Engineer: The target is an N-acetyltransferase from Acetobacteraceae: MFRVLTSVDDYPRITAFLSERLGVRFFPPYTCIASERNGKIECAILFNIYTGFDIHVTIAGNKFSRGLLREFGWYLFRQLEVERFTAITEKQNVVRLVERLGGKREGVIRNYFGSGRDAILMGVLKNEYRYQTHGKLAISA

The starting binder is: MTRRELARVRFLARGLGISDEEEKRIAREVYRRARAAGYPPDSPDRVADLDRAFREHYERRRR

A model of the two together, with the target as the first chain:
């Protein structure tokens, strides 16, 4: 059974999934979504550092469905009304995902994850995002 | 409040783990206090009042 997780009640599971894979801790305020299949989270996205125009996303896992990516876009561009989102990652699968979403590499942040561990700075503008939504609210309370 | 300001306070409340029911309760109290003090219901200061109220609720829950 496939589900998109959007409830605050799921945030402990979602943040645990992200922390286990990325080795980082997350401090409120943040929101999250994830996809689960047969009771197991396959991928997750955490949102923080919302400036009103930009929000940072932290991504881990695989099997990012079109349904999840449409809900993601609706949340960011229709509900939060950001102009762009930012991903800062050392994971090549995340770089490739963000490029598939319409994003671009914007720079390298030296030693961001520790000595010798550079981050790739990715950005996606609202008009670049490729997974259009059709008016359904998935993250709205 | 503008749409972006509303989105910001909603993100904050949800991001602090505040339930929809508790968000409504906190917002109603903020509006009640502003009305009792004679402030207009659409005052720009409402964003700051909600921000403060949500953060205070979060800090009390953490203890």
């Amino acid at each position: 059974m496939f589900r998109v997780l959007t409830s605050v009640d799921d945030y402990p599971r979602i943040t645990a999934f992200l922390s286990e894979r990325l080795g980082v801790r997350f401090f409120p305020p943040y929101t999250c979504i994830a996809s689960e299949r047969n009771g197991k989270i396959e991928c997750a996205i955490l949102f923080n550092i919302y400036t009103g125009f930009d929000i940072h996303v932290t991504i881990a896992g695989n099997k990012f469905s079109r349904g999840l990516l449409r809900e993601f876009g609706w949340y960011l561009f229709r509900q939060l009304e950001v102009e762009r989102f930012t991903a800062i990652t050392e994971k090549q699968n995340v770089v490739r995902l963000v490029e598939r979403l319409g994003g671009k590499r914007e720079g390298v942040i030296r030693n961001y994850f520790g000595s010798g561990r550079d981050a790739i700075l990715m950005g996606v503008l609202k008009n670049e995002y490729r997974y259009q939504t059709h008016g359904k609210l998935a993250i709205s309370a | 409040m503008t749409r972006r300001e509303l989105a910001r306070v909603r993100f904050l409340a949800r991001g602090l783990g505040i339930s929809d029911e508790e968000e409504k309760r906190i917002a109603r109290e903020v509006y009640r206090r502003a009305r009792a003090a004679g402030y207009p219901p659409d005052s720009p200061d409402r964003v700051a009042d909600l921000d403060r109220a949500f953060r205070e609720h979060y800090e009390r829950r953490r203890r």

Every structure and outcome here is predicted, and none is measured.

Assuming the binder were built with R to H at position 4 and L to K at position 16, would it beat the start?

Analyst: Probably not; it is predicted to fall far short. In the binder's first helix, R4 forms a salt bridge with target E83, hydrogen-bonds to the backbone of target G52 and E81, and leans on target F53. Binder L16 rests on target P29. Histidine is shorter and mostly neutral, while lysine puts charge beside proline. The variant has no reliable placement, and either change could be responsible.

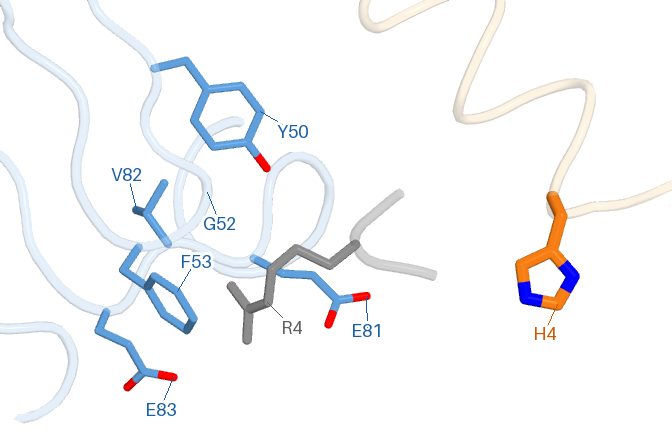
R to H at position 4, overlaid on the earlier pose near target F53, E81 and E83, with the old side chain gray, the new orange and target residues blue. The close-ups each come from a single predicted structure, whose polar contacts are dashed; the text goes by what most predictions agree on, which may be fewer bonds.

Engineer: Is L to H at position 16 alone likely to gain or lose affinity?

Analyst: Likely to lose a great deal. No dependable binding arrangement emerges, suggesting that polar histidine is a poor substitute for leucine against the nonpolar ring of target P29.

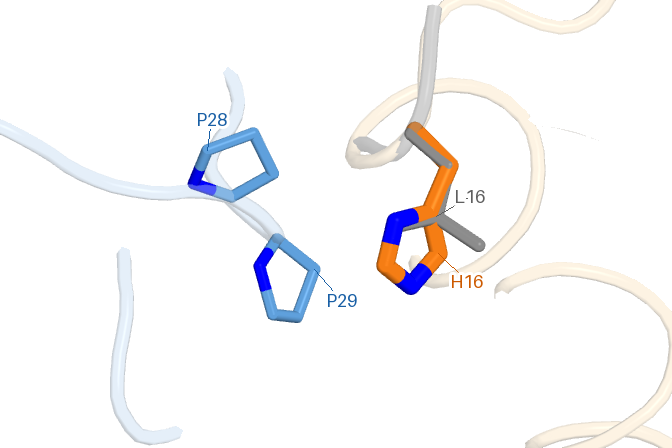
L to H at position 16, beside target P28 and P29.

Engineer: Is R to E at position 10 with Y to S at position 58 worth synthesizing for tighter binding?

Analyst: No, it is predicted to bind worse. Binder Y58, in the third helix, lies against target P28, and little serine loses that contact. This may explain the drop, though the charge reversal at position 10 could matter even without a lasting target contact.

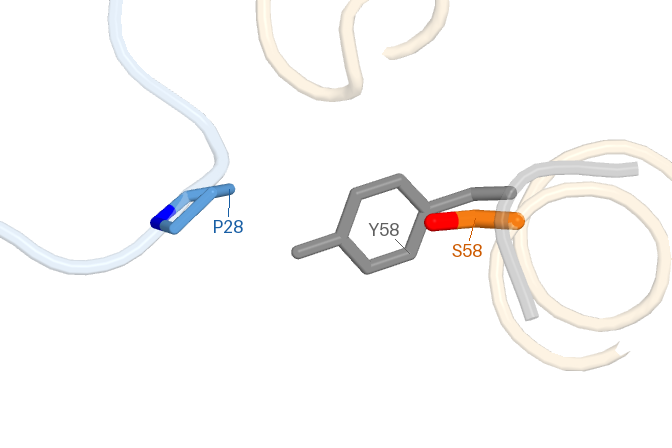
Y to S at position 58, beside target P28.

Engineer: Does Y to L at position 58 gain or lose affinity?

Analyst: It loses predicted affinity heavily, and its placement becomes uncertain. Hydrophobicity alone seems insufficient; target P28 may prefer a flat aromatic face.

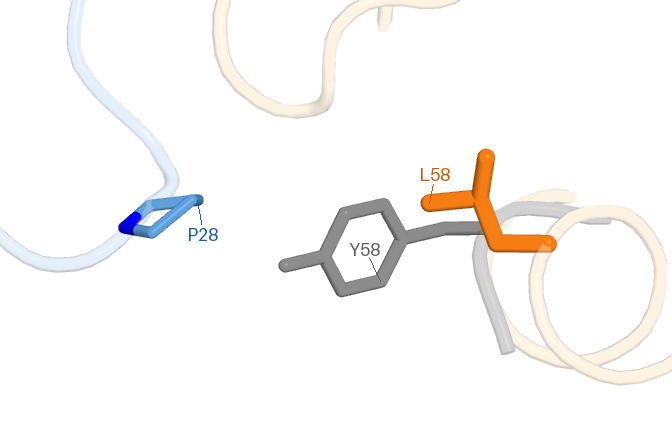
Y to L at position 58, beside target P28.

Engineer: Which way does affinity move with L to R at position 6, R to E at position 28 and Y to L at position 39?

Analyst: Upward, in the prediction, making this the current lead. These binder positions lie in the first helix, the second helix and a loop. None steadily touches the target before or after, so contacts don't explain the gain.

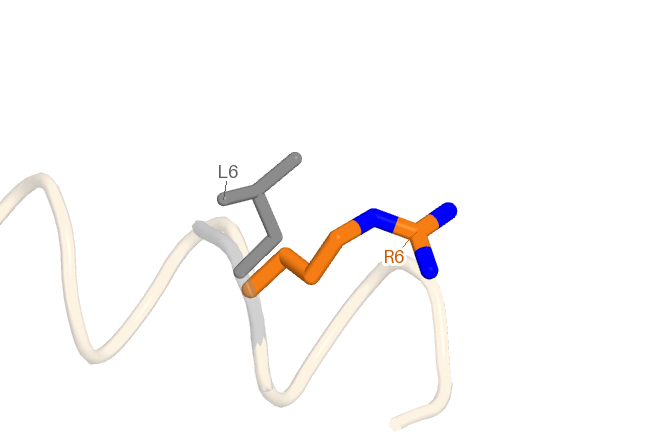
L to R at position 6, with no target residue close enough to draw.

Engineer: Is the interaction likely to be reinforced by R to Q at position 3 and R to V at position 4?

Analyst: No, it is predicted to be badly undermined. Binder Q3 hydrogen-bonds to target E81 but gives up R3's salt bridge there. Binder V4 only grazes target G52, losing the bridge to target E83 and the backbone bonds. Further along, binder R14 loses its hydrogen bonds to target T6 and Y11, and binder L16 leaves target P28. The acidic loop appears to want long, positive side chains.

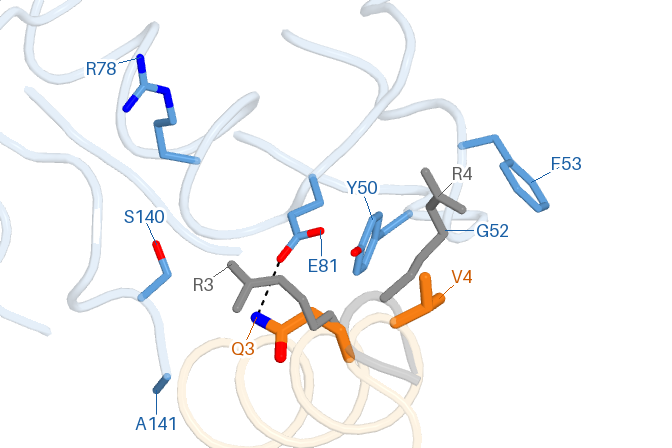
R to Q at position 3 and R to V at position 4, near target G52, F53 and E81.

Engineer: If built, would L to Y at position 16 beat the current lead?

Analyst: Most likely, yes; predicted binding improves, and the change carries forward. Tyrosine meets the same target residues as leucine, P28 and P29, but aromatic rings often stack well on proline, which may be its advantage. Binder R8 also gains a hydrogen bond to target Y50's backbone and contact with target T51, while binder R4 stops pressing on target G52.

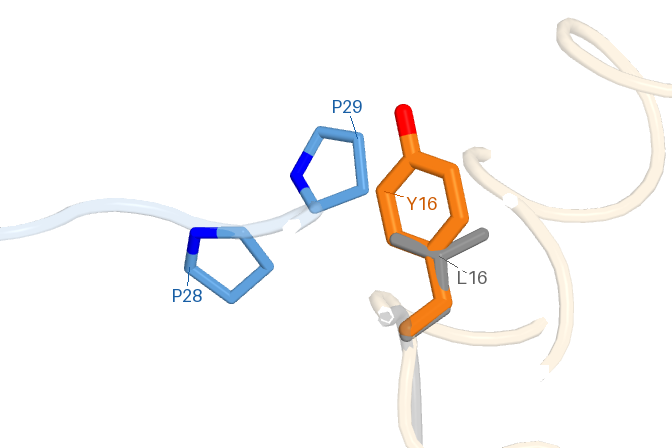
L to Y at position 16, beside target P28 and P29.

Engineer: Assess R to V at position 3 with Y to K at position 16: gain or loss?

Analyst: A large loss of affinity is expected, with no trustworthy placement. Valine cannot form a salt bridge with target E81, and lysine offers the target prolines no ring. This step cannot separate the two effects.

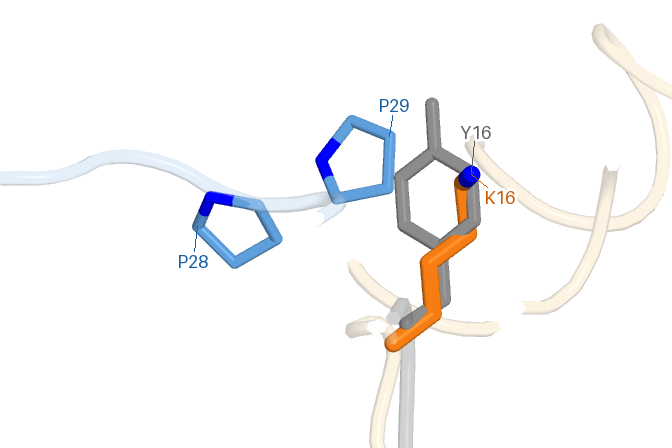
Y to K at position 16, overlaid on the earlier pose beside target P28 and P29.

Engineer: Is F to L at position 11 worth making?

Analyst: No, its predicted binding is far worse. Binder F11 reaches from the first helix into a largely hydrophobic pocket that includes target T31, F47, Y50, I55 and L80. This change alone leaves no convincing pose, probably because leucine cannot fill the space as the ring does.

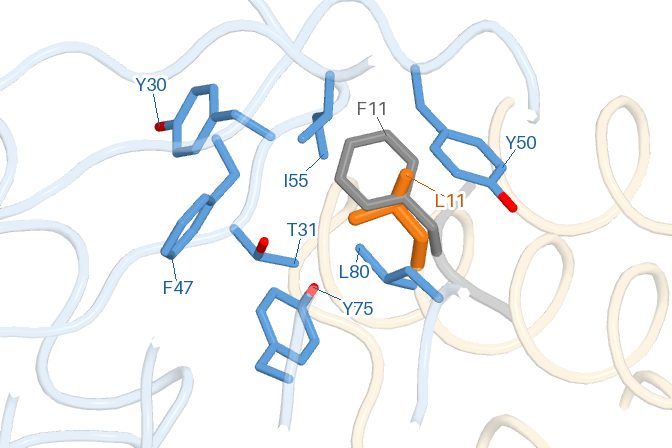
F to L at position 11, among target T31, F47, Y50, I55 and L80.

Engineer: Explain whether R to Y at position 3 with G to I at position 15 gains or loses affinity.

Analyst: It loses predicted affinity sharply and cannot be placed reliably. Binder G15 makes a backbone-to-backbone hydrogen bond with target Y30, a close approach that branched isoleucine could obstruct. Tyrosine also removes the charge facing target E81.

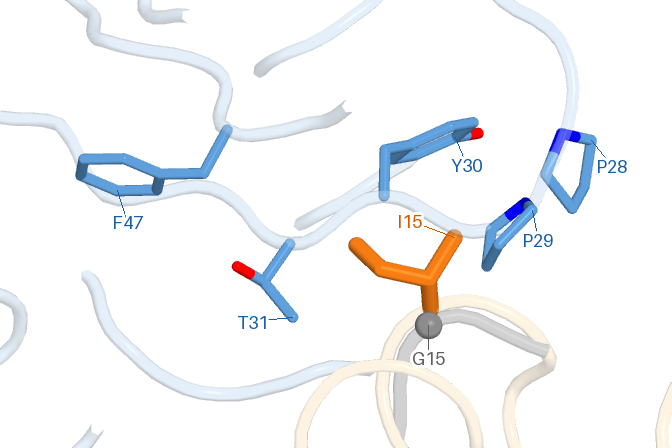
G to I at position 15, overlaid on the earlier pose near target P29, Y30 and T31.

Engineer: Where does affinity go with R to F at position 4 and Y to K at position 58?

Analyst: Steeply downward, as modelled, with no settled pose. Phenylalanine cannot reproduce arginine's bonds to the target's acidic loop, and lysine takes away the ring against target P28. Both plausibly contribute.

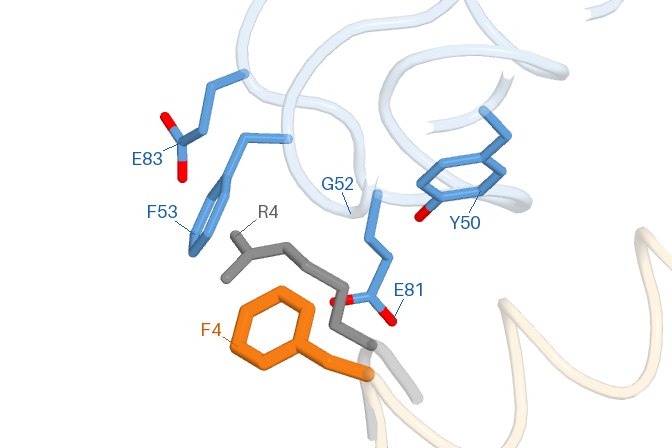
R to F at position 4, overlaid on the earlier pose near target F53, E81 and E83.

Engineer: Would V to A at position 9 and V to A at position 47 reinforce the interaction?

Analyst: Yes, it is predicted to strengthen, and both join the current lead. Neither site, in the first and third helices, holds a target contact before or after. Binder R8 moves its hydrogen bond to target T51's backbone, and binder F11 picks up target P29 as binder L12 eases off it. Alanine favors helices more than valine does, which might help, but the contacts give no clear cause.

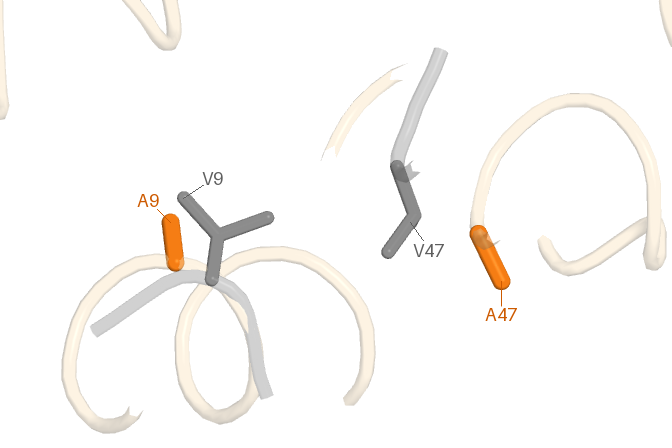
V to A at positions 9 and 47, with no target residue close enough to draw.

Engineer: Would a binder with A to L at position 7 and R to Y at position 14 beat the current lead?

Analyst: Probably not; it is expected to fall far short, and its placement is uncertain. In the first helix, binder A7 sits against target L80, and binder R14 lies along target V8 and T31. Leucine may crowd the former site, and a rigid ring may fit the latter poorly.

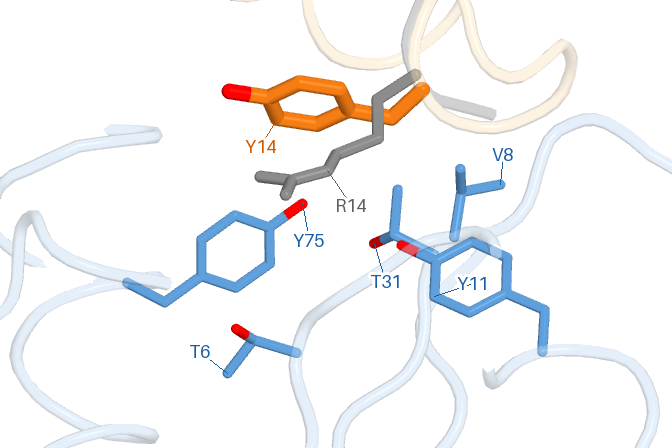
R to Y at position 14, near target V8, Y11 and T31.

Engineer: Is affinity likely to rise or fall with A to L at position 7, L to Y at position 12 and R to Q at position 14?

Analyst: Predicted affinity falls a long way. Binder Y12 hydrogen-bonds to target Y50's backbone, and binder Q14 to target Y11. However, binder L7 meets target E81 instead of L80, binder R8 loses its bond to target T51, and binder F11 leaves target P29. New hydrogen bonds apparently cannot offset a disturbed fit.

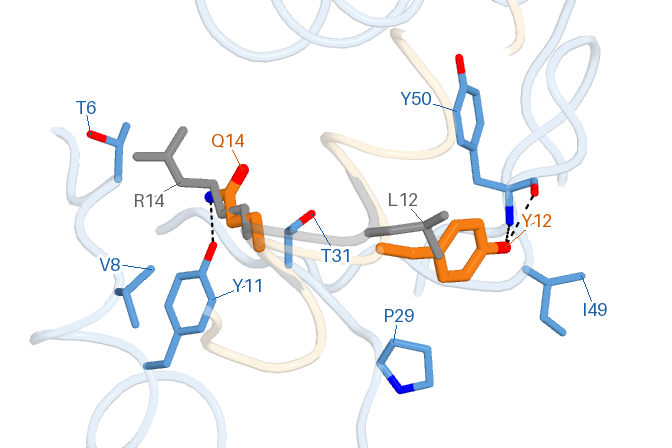
R to Q at position 14 and L to Y at position 12, near target Y11, P29, T31 and Y50.

Engineer: Is R to K at position 3, R to Y at position 4 and F to E at position 11 a combination worth synthesizing?

Analyst: No, it is predicted to bind far worse, with no dependable pose. Lysine keeps its position positive, but tyrosine cannot form the salt bridge with target E83, and burying glutamate near target I55 and L80 is probably costly.

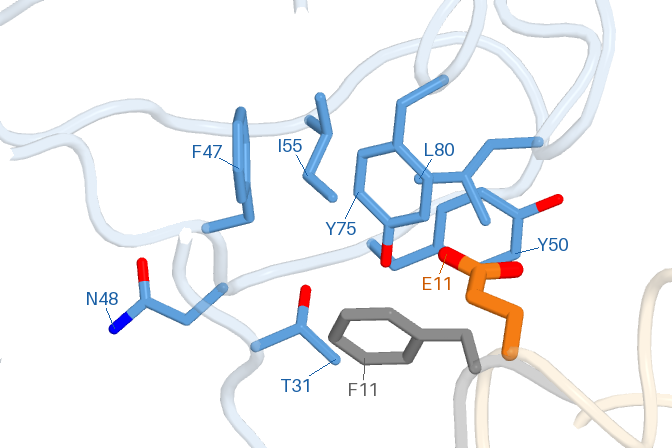
F to E at position 11, overlaid on the earlier pose among target F47, Y50, I55 and L80.

Engineer: Do A to G at position 7, R to Y at position 14 and Y to L at position 16 together gain or lose affinity?

Analyst: They lose much predicted affinity, and the binder shifts. Its Y14 hydrogen-bonds to target E71 and its R10 reaches target Q79. But binder G7 only brushes target Y50 and L80, binder L16 meets target V8 instead of the prolines, and binder R3 and R4 lose contacts with target E81. The new contacts seem a poor trade.

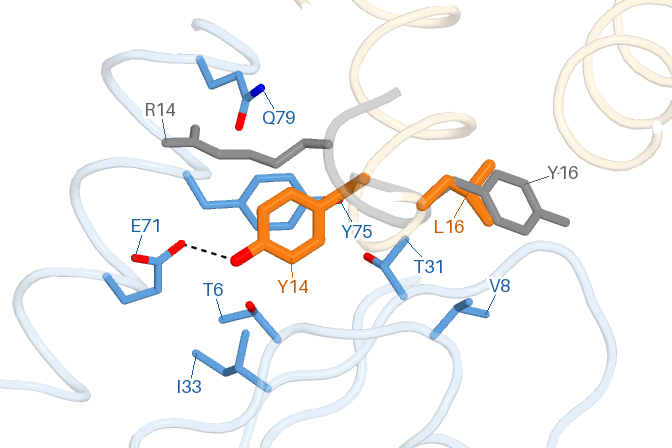
R to Y at position 14 and Y to L at position 16, with the old binder overlaid on the new pose near target V8, T31 and E71.

Engineer: Which design comes out best?

Analyst: The one from step twelve, predicted to be far better than the start, with a confidently modelled interface. It carries R6, A9, Y16, E28, L39 and A47: MTRRERARARFLARGYGISDEEEKRIAEEVYRRARAAGLPPDSPDRAADLDRAFREHYERRRR

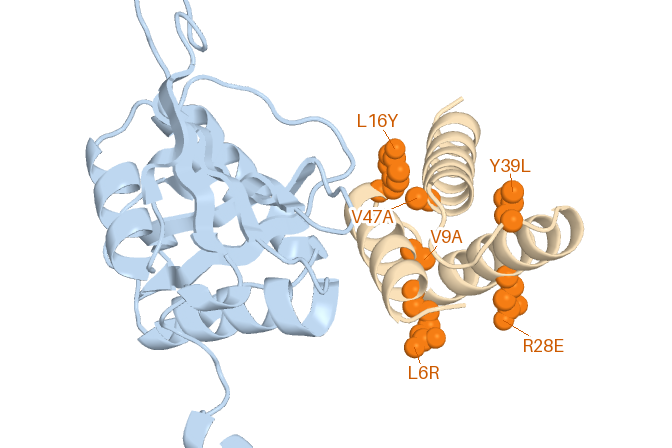
The final complex, with the target pale blue, the binder pale orange and side chains that differ from the start as orange spheres.

Engineer: What does this target want from a binder?

Analyst: The predictions favor binder F11 in the hydrophobic pocket and tyrosines at 16 and 58 against the target's proline pair, each supported by a single change. Combined changes suggest keeping binder R3 and R4 for target E81 and E83, small A7 against target L80, flexible R14 along target V8 and T31, and G15 for the backbone bond to target Y30. They argue against shrinking or charging position 11, putting histidine or lysine against the prolines, removing positive charge at 3 and 4, or adding bulk at 7 and 15.